# A helical minibinder against a DUF1653 protein

The starting design was a 94-residue minibinder that lay with its first and fourth helices against a DUF1653 domain-containing protein from Peptostreptococcaceae.

Target: MLNKLAQNQFVKITKPHKDYVEYGIVTKTNHDENEYEILYMGFLNQNGEFLSYPTEVQRLLERLKITDGIFEEVKEAKIRRKMNKWMDENFDKVVREFH

Starting binder: MKYSREEKRRILKKIQKKVVKLILKHKKGEVTLEEIKKEVEEILSKLDEIEFHDPDLISELEEVVEEVEKGNNKEVYRKLRNVLIILHQLIDNL

Predicted structure:
Amino acid sequence: MLNKLAQNQFVKITKPHKDYVEYGIVTKTNHDENEYEILYMGFLNQNGEFLSYPTEVQRLLERLKITDGIFEEVKEAKIRRKMNKWMDENFDKVVREFH
Amino acid sequence: MKYSREEKRRILKKIQKKVVKLILKHKKGEVTLEEIKKEVEEILSKLDEIEFHDPDLISELEEVVEEVEKGNNKEVYRKLRNVLIILHQLIDNL
């Protein structure tokens, strides 16, 4: 089955062992392996505020099988504006991940 | 001239570095939209020279030029960012 998500798409990810939803952007698709590469941005807190990952000690890129969680396109305009703002404000971190 | 896979990868990495520089200069107000257009047109010419015709990459680069012509600074930035991510996958797959 072809995956539903494309490169450069904002995504929300629900994993079975986490009690919060994570947000990021799809940086690679690999149809042969049924994988995404995700650049993580953060999660929404109880008040609906977007909180970034603490990136000082960890990489933001992770490869995931489509079976590792529920992957959904972020369609909510308010959330997408916050994700675009994150990308603008954290471009130095984004560039660092592509080395 | 024919380009080997390794030469194409090296050229794509140089293009990626150029795109990063354009984004950073744009954020700092150190480059004009017309200068961005010129650099992107040179990138498109280089991709044609090496016969690297990835439709997603070329389409996004052409859209950067379109947004420059509209004077749409925010969309120019977003599309350059998209180009960077597209190159990330293409370089890895080459």

Helix 4 made most of the contacts, running from the target's Asn84 and Asp88, past Phe91 and Phe98, to a polar patch around Gln7, Asn8, Lys28 and Glu37. Helix 1 rested against the target's Phe91 and Val95.

All structures and outcomes here are model predictions, untested by experiment. Each trial mutated the baseline, the best binder up to that point, and was compared with it.

## Trial 1: Leu24Ile

Given isoleucine in place of Leu24, the binder was predicted to bind far worse. This helix 1 leucine had leaned on the target's Phe91, and the variant could not be placed reliably. Isoleucine is just as hydrophobic but branches nearer the backbone, so shape probably mattered.

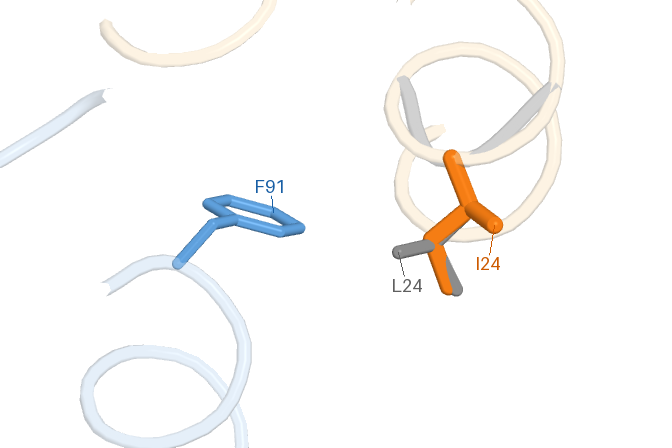
Isoleucine in place of Leu24 near target Phe91, overlaid on the baseline pose, with the old side chain gray, the new orange and target residues blue. In every panel, a dashed line is a polar contact in that particular model; the text follows the consensus of the predictions, so the two can differ.

## Trial 2: Gln16Glu, Tyr77Phe, Leu84Tyr

Glutamate in place of Gln16, phenylalanine in place of Tyr77 and tyrosine in place of Leu84 made predicted binding far worse. Gln16 had no steady partner, Tyr77 had hydrogen-bonded to the target's Asp88, and Leu84 had touched its Phe91 and Phe98. Phenylalanine lacks tyrosine's hydroxyl, but with no trustworthy pose the blame could not be assigned.

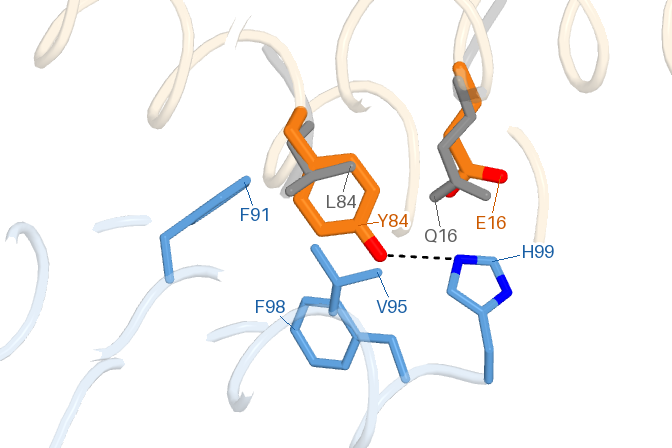
Tyrosine in place of Leu84 and glutamate in place of Gln16, with target Phe91, Val95, Phe98 and His99.

## Trial 3: His88Phe

For phenylalanine in place of His88, the computed verdict was strongly unfavorable, and the pose became uncertain. The histidine had lain against the target's Lys28 and Phe98 while hydrogen-bonding to its Glu37. Phenylalanine keeps a ring but cannot make that bond, a plausible cause.

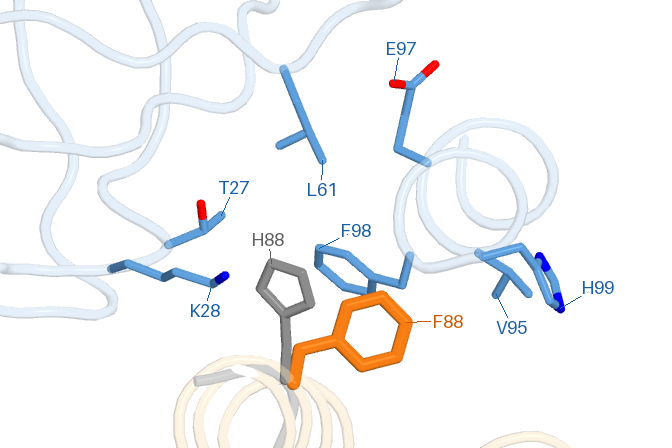
Phenylalanine in place of His88, overlaid on the baseline pose, with target Thr27, Lys28 and Phe98.

## Trial 4: Leu24Ala, Lys27Met, Ile85Ala

With alanine in place of Leu24, methionine in place of Lys27 and alanine in place of Ile85, the result was a large predicted loss and no dependable pose. The alanines removed bulk facing the target's Phe91 and its Gln7, Asn8, Thr27 and Phe98. Methionine could not reproduce the lysine's hydrogen bond to the backbone of target Asp88. Any of these might have mattered.

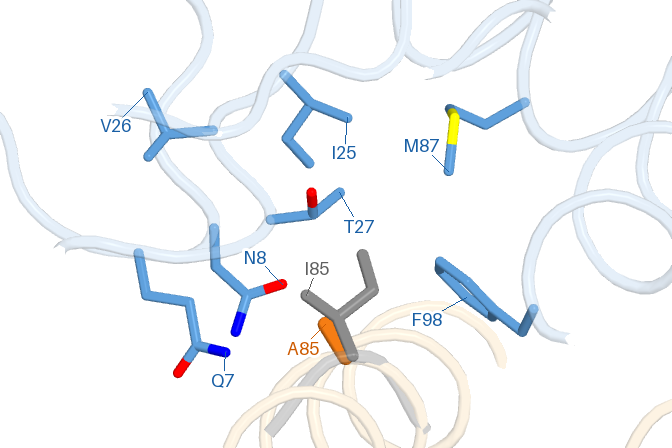
Alanine in place of Ile85, overlaid on the baseline pose, with target Gln7, Asn8, Thr27 and Phe98.

## Trial 5: Arg81Tyr, Asn82Arg, Asp92Leu

Tyrosine in place of Arg81, arginine in place of Asn82 and leucine in place of the binder's Asp92 pushed predicted binding sharply downward. The placement was unreliable, but the new side chains could not have kept the salt bridges to the target's Asp88 and Lys28. A much longer residue also now stood where Asn82 had met target Asn8.

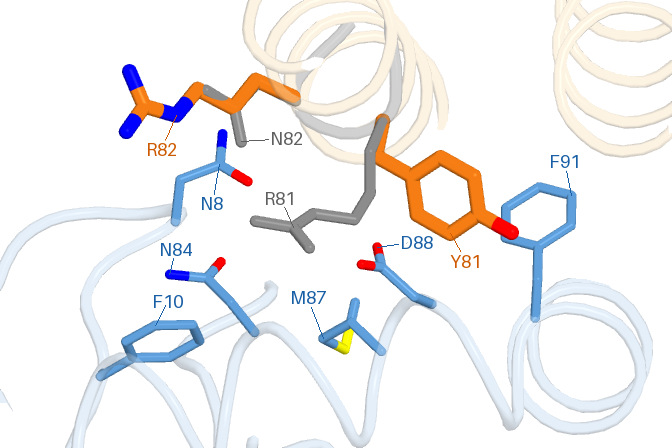
Tyrosine in place of Arg81 and arginine in place of Asn82, overlaid on the baseline pose, with target Asn8, Asn84 and Asp88.

## Trial 6: Asn82Gln

Taken alone, glutamine in place of Asn82 was expected to bind far less tightly, and gave no clear pose. The asparagine had nestled against the target's Asn8, with a backbone hydrogen bond between them. Glutamine offers the same amide one carbon further out, which suggested limited room.

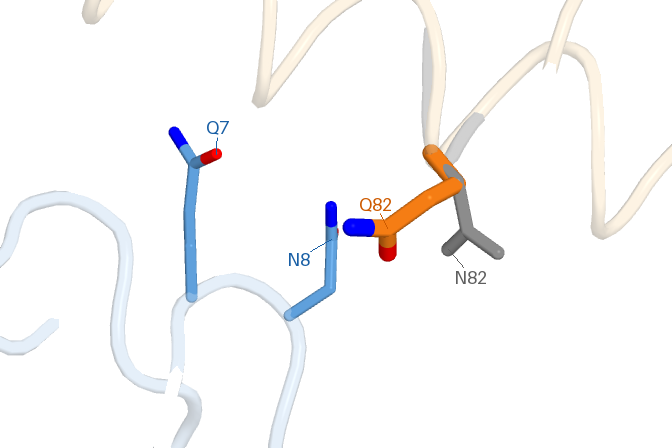
Glutamine in place of Asn82, overlaid on the baseline pose, with target Gln7 and Asn8.

## Trial 7: Ile23Val, Leu84Pro, Ile85Leu

Given valine in place of Ile23, proline in place of Leu84 and leucine in place of Ile85, the binder was predicted to bind about as before. Valine and proline both still touched the target's Phe91, though proline lost Phe98. Leu85 kept the backbone bond to target Gln7 and reached Met87 while giving up Thr27. Gains may have offset losses, although proline is usually awkward within a helix. The baseline was retained.

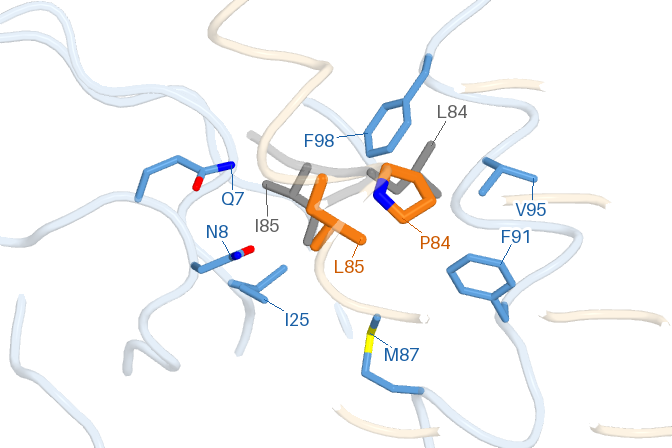
Leucine in place of Ile85 and proline in place of Leu84, with target Gln7, Met87, Phe91 and Phe98.

## Trial 8: Tyr77Arg, Arg81Tyr, Ile85Val

Arginine in place of Tyr77, tyrosine in place of Arg81 and valine in place of Ile85 made modelled binding far worse, with no settled pose. Both binder side chains that had bonded to the target's Asp88 side chain were replaced, and valine offered less bulk toward its Thr27. Moving the positive charge one turn along the helix was apparently no rescue.

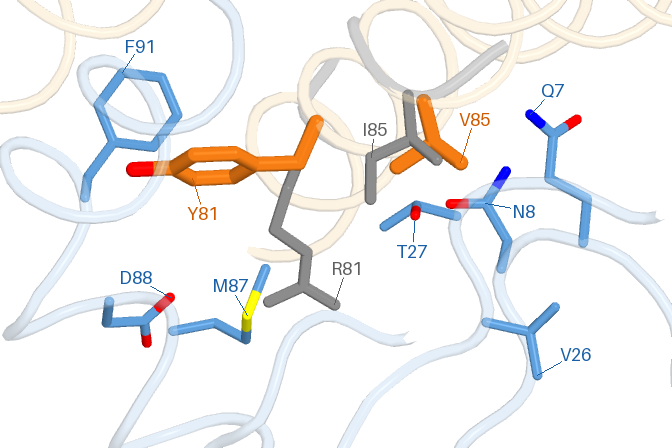
Valine in place of Ile85 and tyrosine in place of Arg81, overlaid on the baseline pose, with target Thr27, Asp88 and Phe91.

## Trial 9: Arg78His, Leu84Asn, Ile85Leu

For histidine in place of Arg78, asparagine in place of Leu84 and leucine in place of Ile85, the predicted verdict was heavily unfavorable and the pose doubtful. Leu85 had been tolerated in trial 7. Suspicion therefore fell on disturbing the contact with target Asn84, or on putting a polar amide against the target's Phe91 and Phe98.

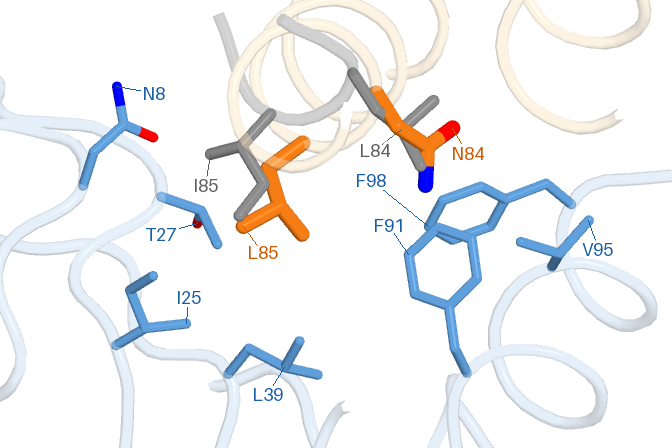
Leucine in place of Ile85 and asparagine in place of Leu84, with target Asn8, Thr27, Phe91 and Phe98.

## Trial 10: Arg81Tyr

With only tyrosine in place of Arg81, the result was a large computed loss and no reliable placement. Arginine had hydrogen-bonded to the target's Asn84, lain along Met87 and formed a salt bridge with Asp88. A rigid, neutral ring probably could not do all that, and this mutation might suffice to explain trials 5 and 8.

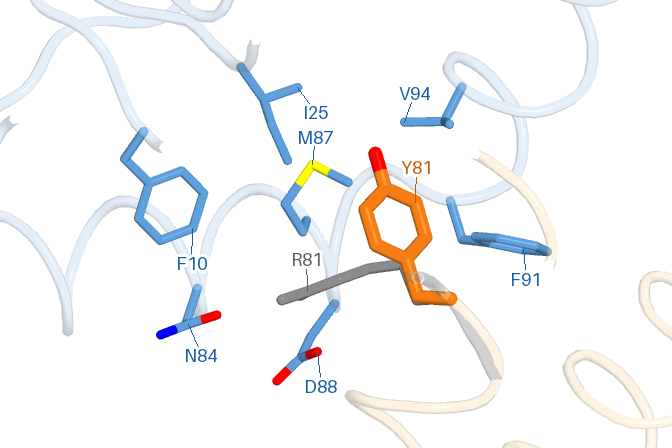
Tyrosine in place of Arg81, overlaid on the baseline pose, with target Asn84, Met87 and Asp88.

## Trial 11: Arg78Gln

Glutamine in place of Arg78 drove predicted binding steeply downward and left the pose unresolved. The arginine had merely rested against the target's Asn84, which hardly explained so large an effect. Its charge may have helped near the acidic target helix.

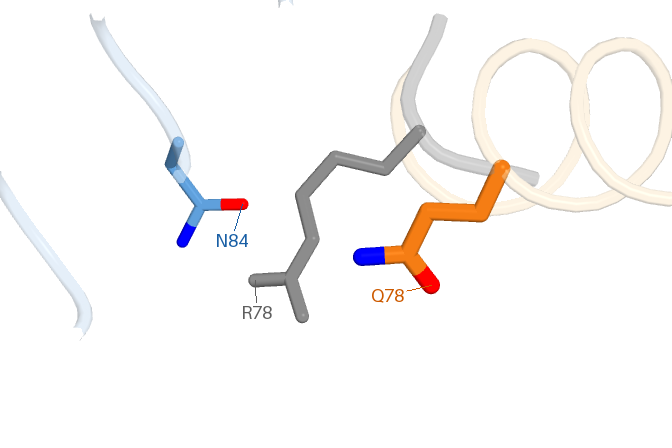
Glutamine in place of Arg78, with target Asn84.

## Trial 12: Leu84Val, Ile86Gln, Asp92Arg

The variant with valine in place of Leu84, glutamine in place of Ile86 and arginine in place of the binder's Asp92 was expected to bind far less tightly. No convincing pose emerged. Ile86 had only grazed the target's Gln7 and Asn8, and valine shortened the reach toward its Phe91 and Phe98. Arginine set a positive charge opposite target Lys28, a likely but unisolated penalty.

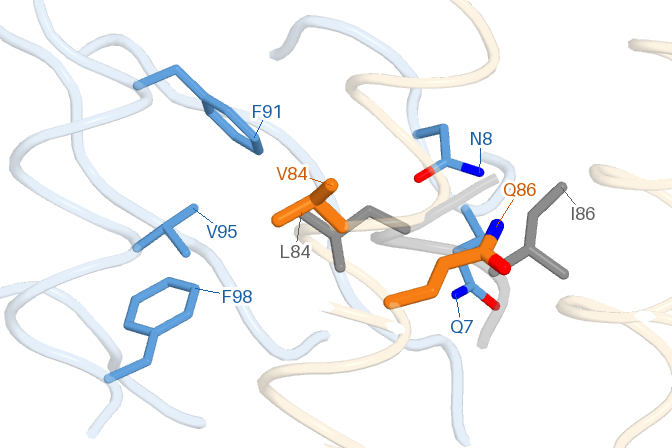
Valine in place of Leu84 and glutamine in place of Ile86, with target Gln7, Asn8, Phe91 and Phe98.

## Trial 13: Leu84Tyr, Ile86Thr, Leu90Asp

Given tyrosine in place of Leu84, threonine in place of Ile86 and aspartate in place of Leu90, the binder was predicted to bind better. The larger ring added the target's Val95 to Phe91 and Phe98, and Thr86 hydrogen-bonded to target Asn8. Asp90, like the leucine, had no steady partner. Elsewhere, the binder's Glu60 and Gln89 gained hydrogen bonds, while Tyr77 lost its own and Val20 and Leu24 lost their packing.

Credit could not be divided, but Tyr84 had also appeared in trial 2, so its surroundings evidently mattered. All three mutations entered the baseline.

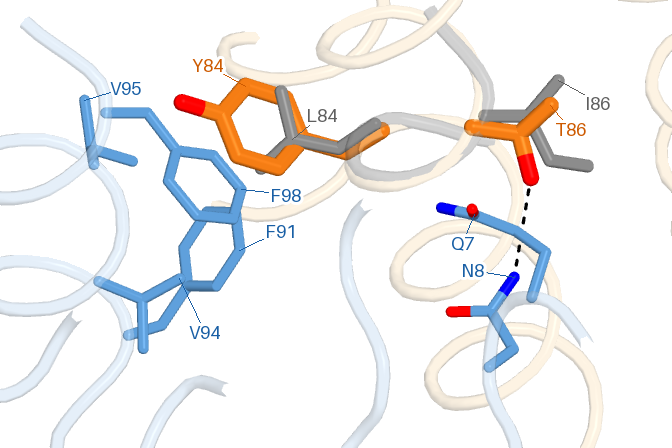
Tyrosine in place of Leu84 and threonine in place of Ile86, with target Asn8, Phe91, Val95 and Phe98.

## Trial 14: Asn82Ser, His88Tyr, Gln89Asn

Serine in place of Asn82, tyrosine in place of His88 and asparagine in place of Gln89 made predicted binding better. Serine kept the backbone bond to the target's Asn8 and added side-chain hydrogen bonding. Tyr88 lay against target Thr27 and Lys28 rather than Phe98 and preserved the bond to Glu37, which phenylalanine could not have made. Asn89 gave up glutamine's bonds to the target's Gln7 and Thr29 side chains but held the Thr29 backbone.

The binder's Val20 also came against target Val95 and His99. The three mutations were carried forward together, their separate contributions unknown.

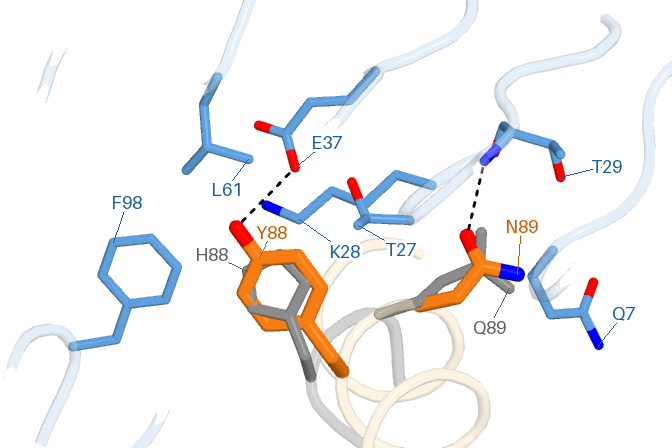
Asparagine in place of Gln89 and tyrosine in place of His88, with target Gln7, Lys28, Thr29 and Glu37.

## Trial 15: Val20Ala

For alanine in place of Val20, the computed verdict was favorable. Alanine only brushed the target's Val95 and His99, but the binder's Leu24 now reached Val95. The smaller side chain may have let helix 1 settle more comfortably. This variant became the baseline.

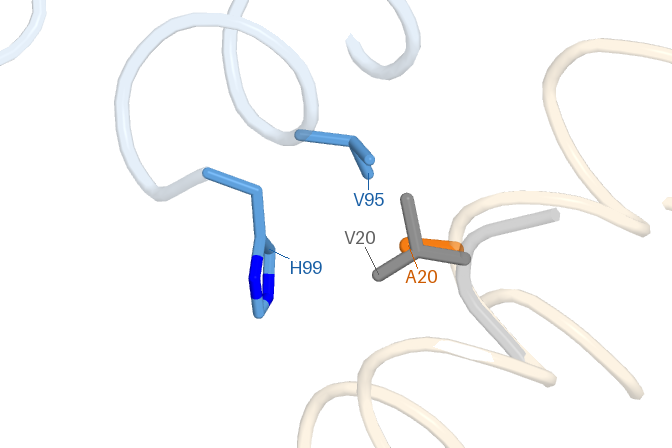
Alanine in place of Val20, with target Val95 and His99.

## Trial 16: Lys27Arg, Tyr77Trp, Arg81Leu

With arginine in place of Lys27, tryptophan in place of Tyr77 and leucine in place of Arg81, the result was a large predicted loss and an uncertain pose. Lys27 had bonded to the target's Asp88 backbone and Asp92, while Tyr77 was by now peripheral. Leucine could not make Arg81's polar contacts with target Asn84 and Asp88, making it the likeliest suspect.

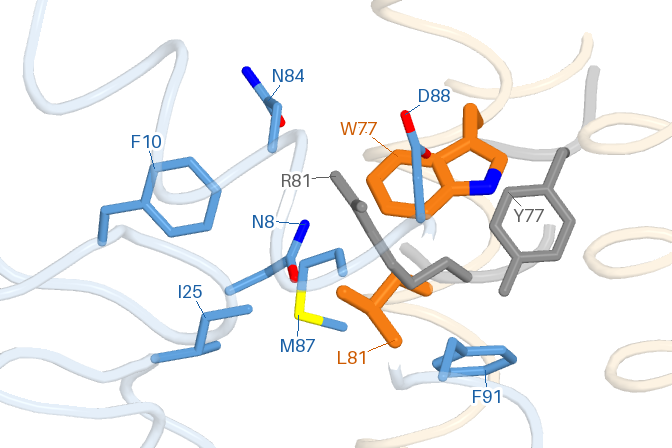
Leucine in place of Arg81 and tryptophan in place of Tyr77, overlaid on the baseline pose, with target Asn84, Asp88 and Phe91.

## Trial 17: Arg81Tyr

Tyrosine in place of Arg81 pushed modelled binding far downward on this baseline too, again without a credible pose. The arginine now touched the target's Phe91 as well as Asn84, Met87 and Asp88. Improvements elsewhere had apparently not made it dispensable.

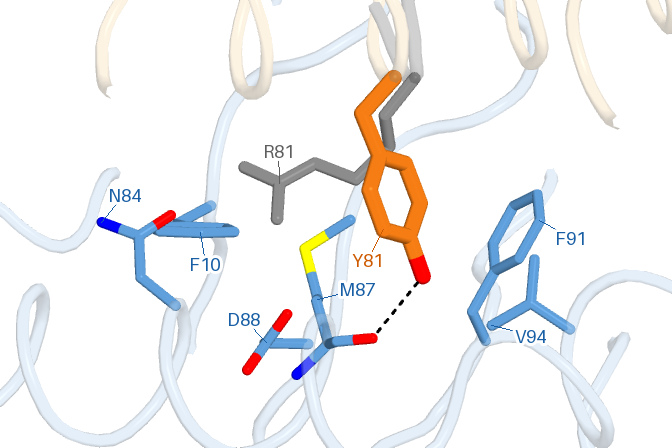
Tyrosine in place of Arg81, overlaid on the baseline pose, with target Asn84, Met87, Asp88 and Phe91.

## Trial 18: Ala20Val, Glu60Tyr, Tyr77Phe

The variant with valine in place of Ala20, tyrosine in place of Glu60 and phenylalanine in place of Tyr77 was expected to bind less tightly. Val20 regained the target's Val95 and Phe77 met its Asp88, while position 60, in helix 3, still only skimmed Asn8. However, the binder's Leu24 lost target Val95, Arg81 lost its salt bridge and Ser82 its side-chain bond. The new packing probably did not repay those losses.

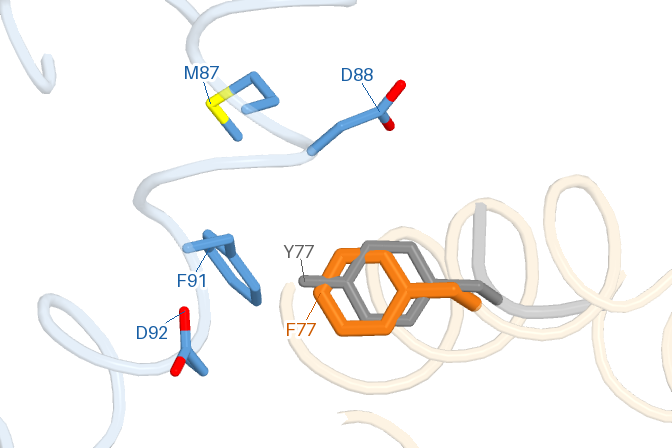
Phenylalanine in place of Tyr77, with target Met87, Asp88, Phe91 and Asp92.

## What the target asks of a binder

The best design came from trial 15 and carried Ala20, Ser82, Tyr84, Thr86, Tyr88, Asn89 and Asp90. It was predicted to bind far better than the start, with a confidently modelled interface.

Final binder: MKYSREEKRRILKKIQKKVAKLILKHKKGEVTLEEIKKEVEEILSKLDEIEFHDPDLISELEEVVEEVEKGNNKEVYRKLRSVYITLYNDIDNL

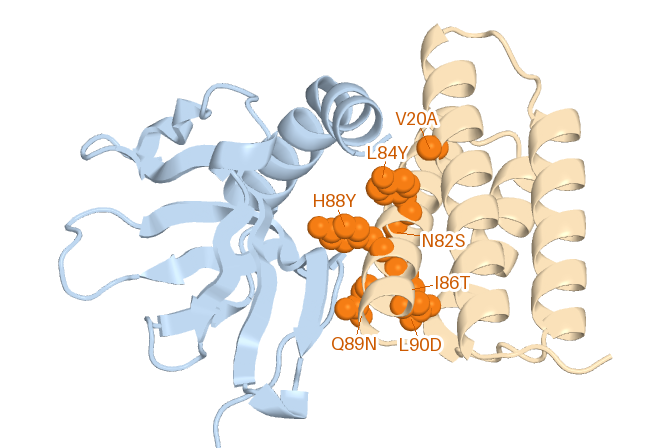
The final complex, with the target pale blue, the binder pale orange and side chains that differ from the start as orange spheres.

The predictions favored positive charge against the target's acidic helix, with binder Arg78 and Arg81 meeting Asp88, and Lys27 meeting Asp92. Over the target's Phe91, Val95 and Phe98 they favored nonpolar bulk, supplied by Ile23, Leu24, Tyr84 and Ile85, with a small residue at binder position 20.

At the polar patch, the favored design offered short hydroxyl side chains at 82 and 86 to target Asn8, and a hydrogen-bonding ring at 88 to Glu37. Its Asn89 held the target's Thr29 backbone, and its Asp92 paired with target Lys28. Several of these preferences rested on combined mutations. The single mutations warned most clearly against glutamine at 78, tyrosine at 81, isoleucine at 24, a longer amide at 82, and a ring at 88 unable to hydrogen-bond.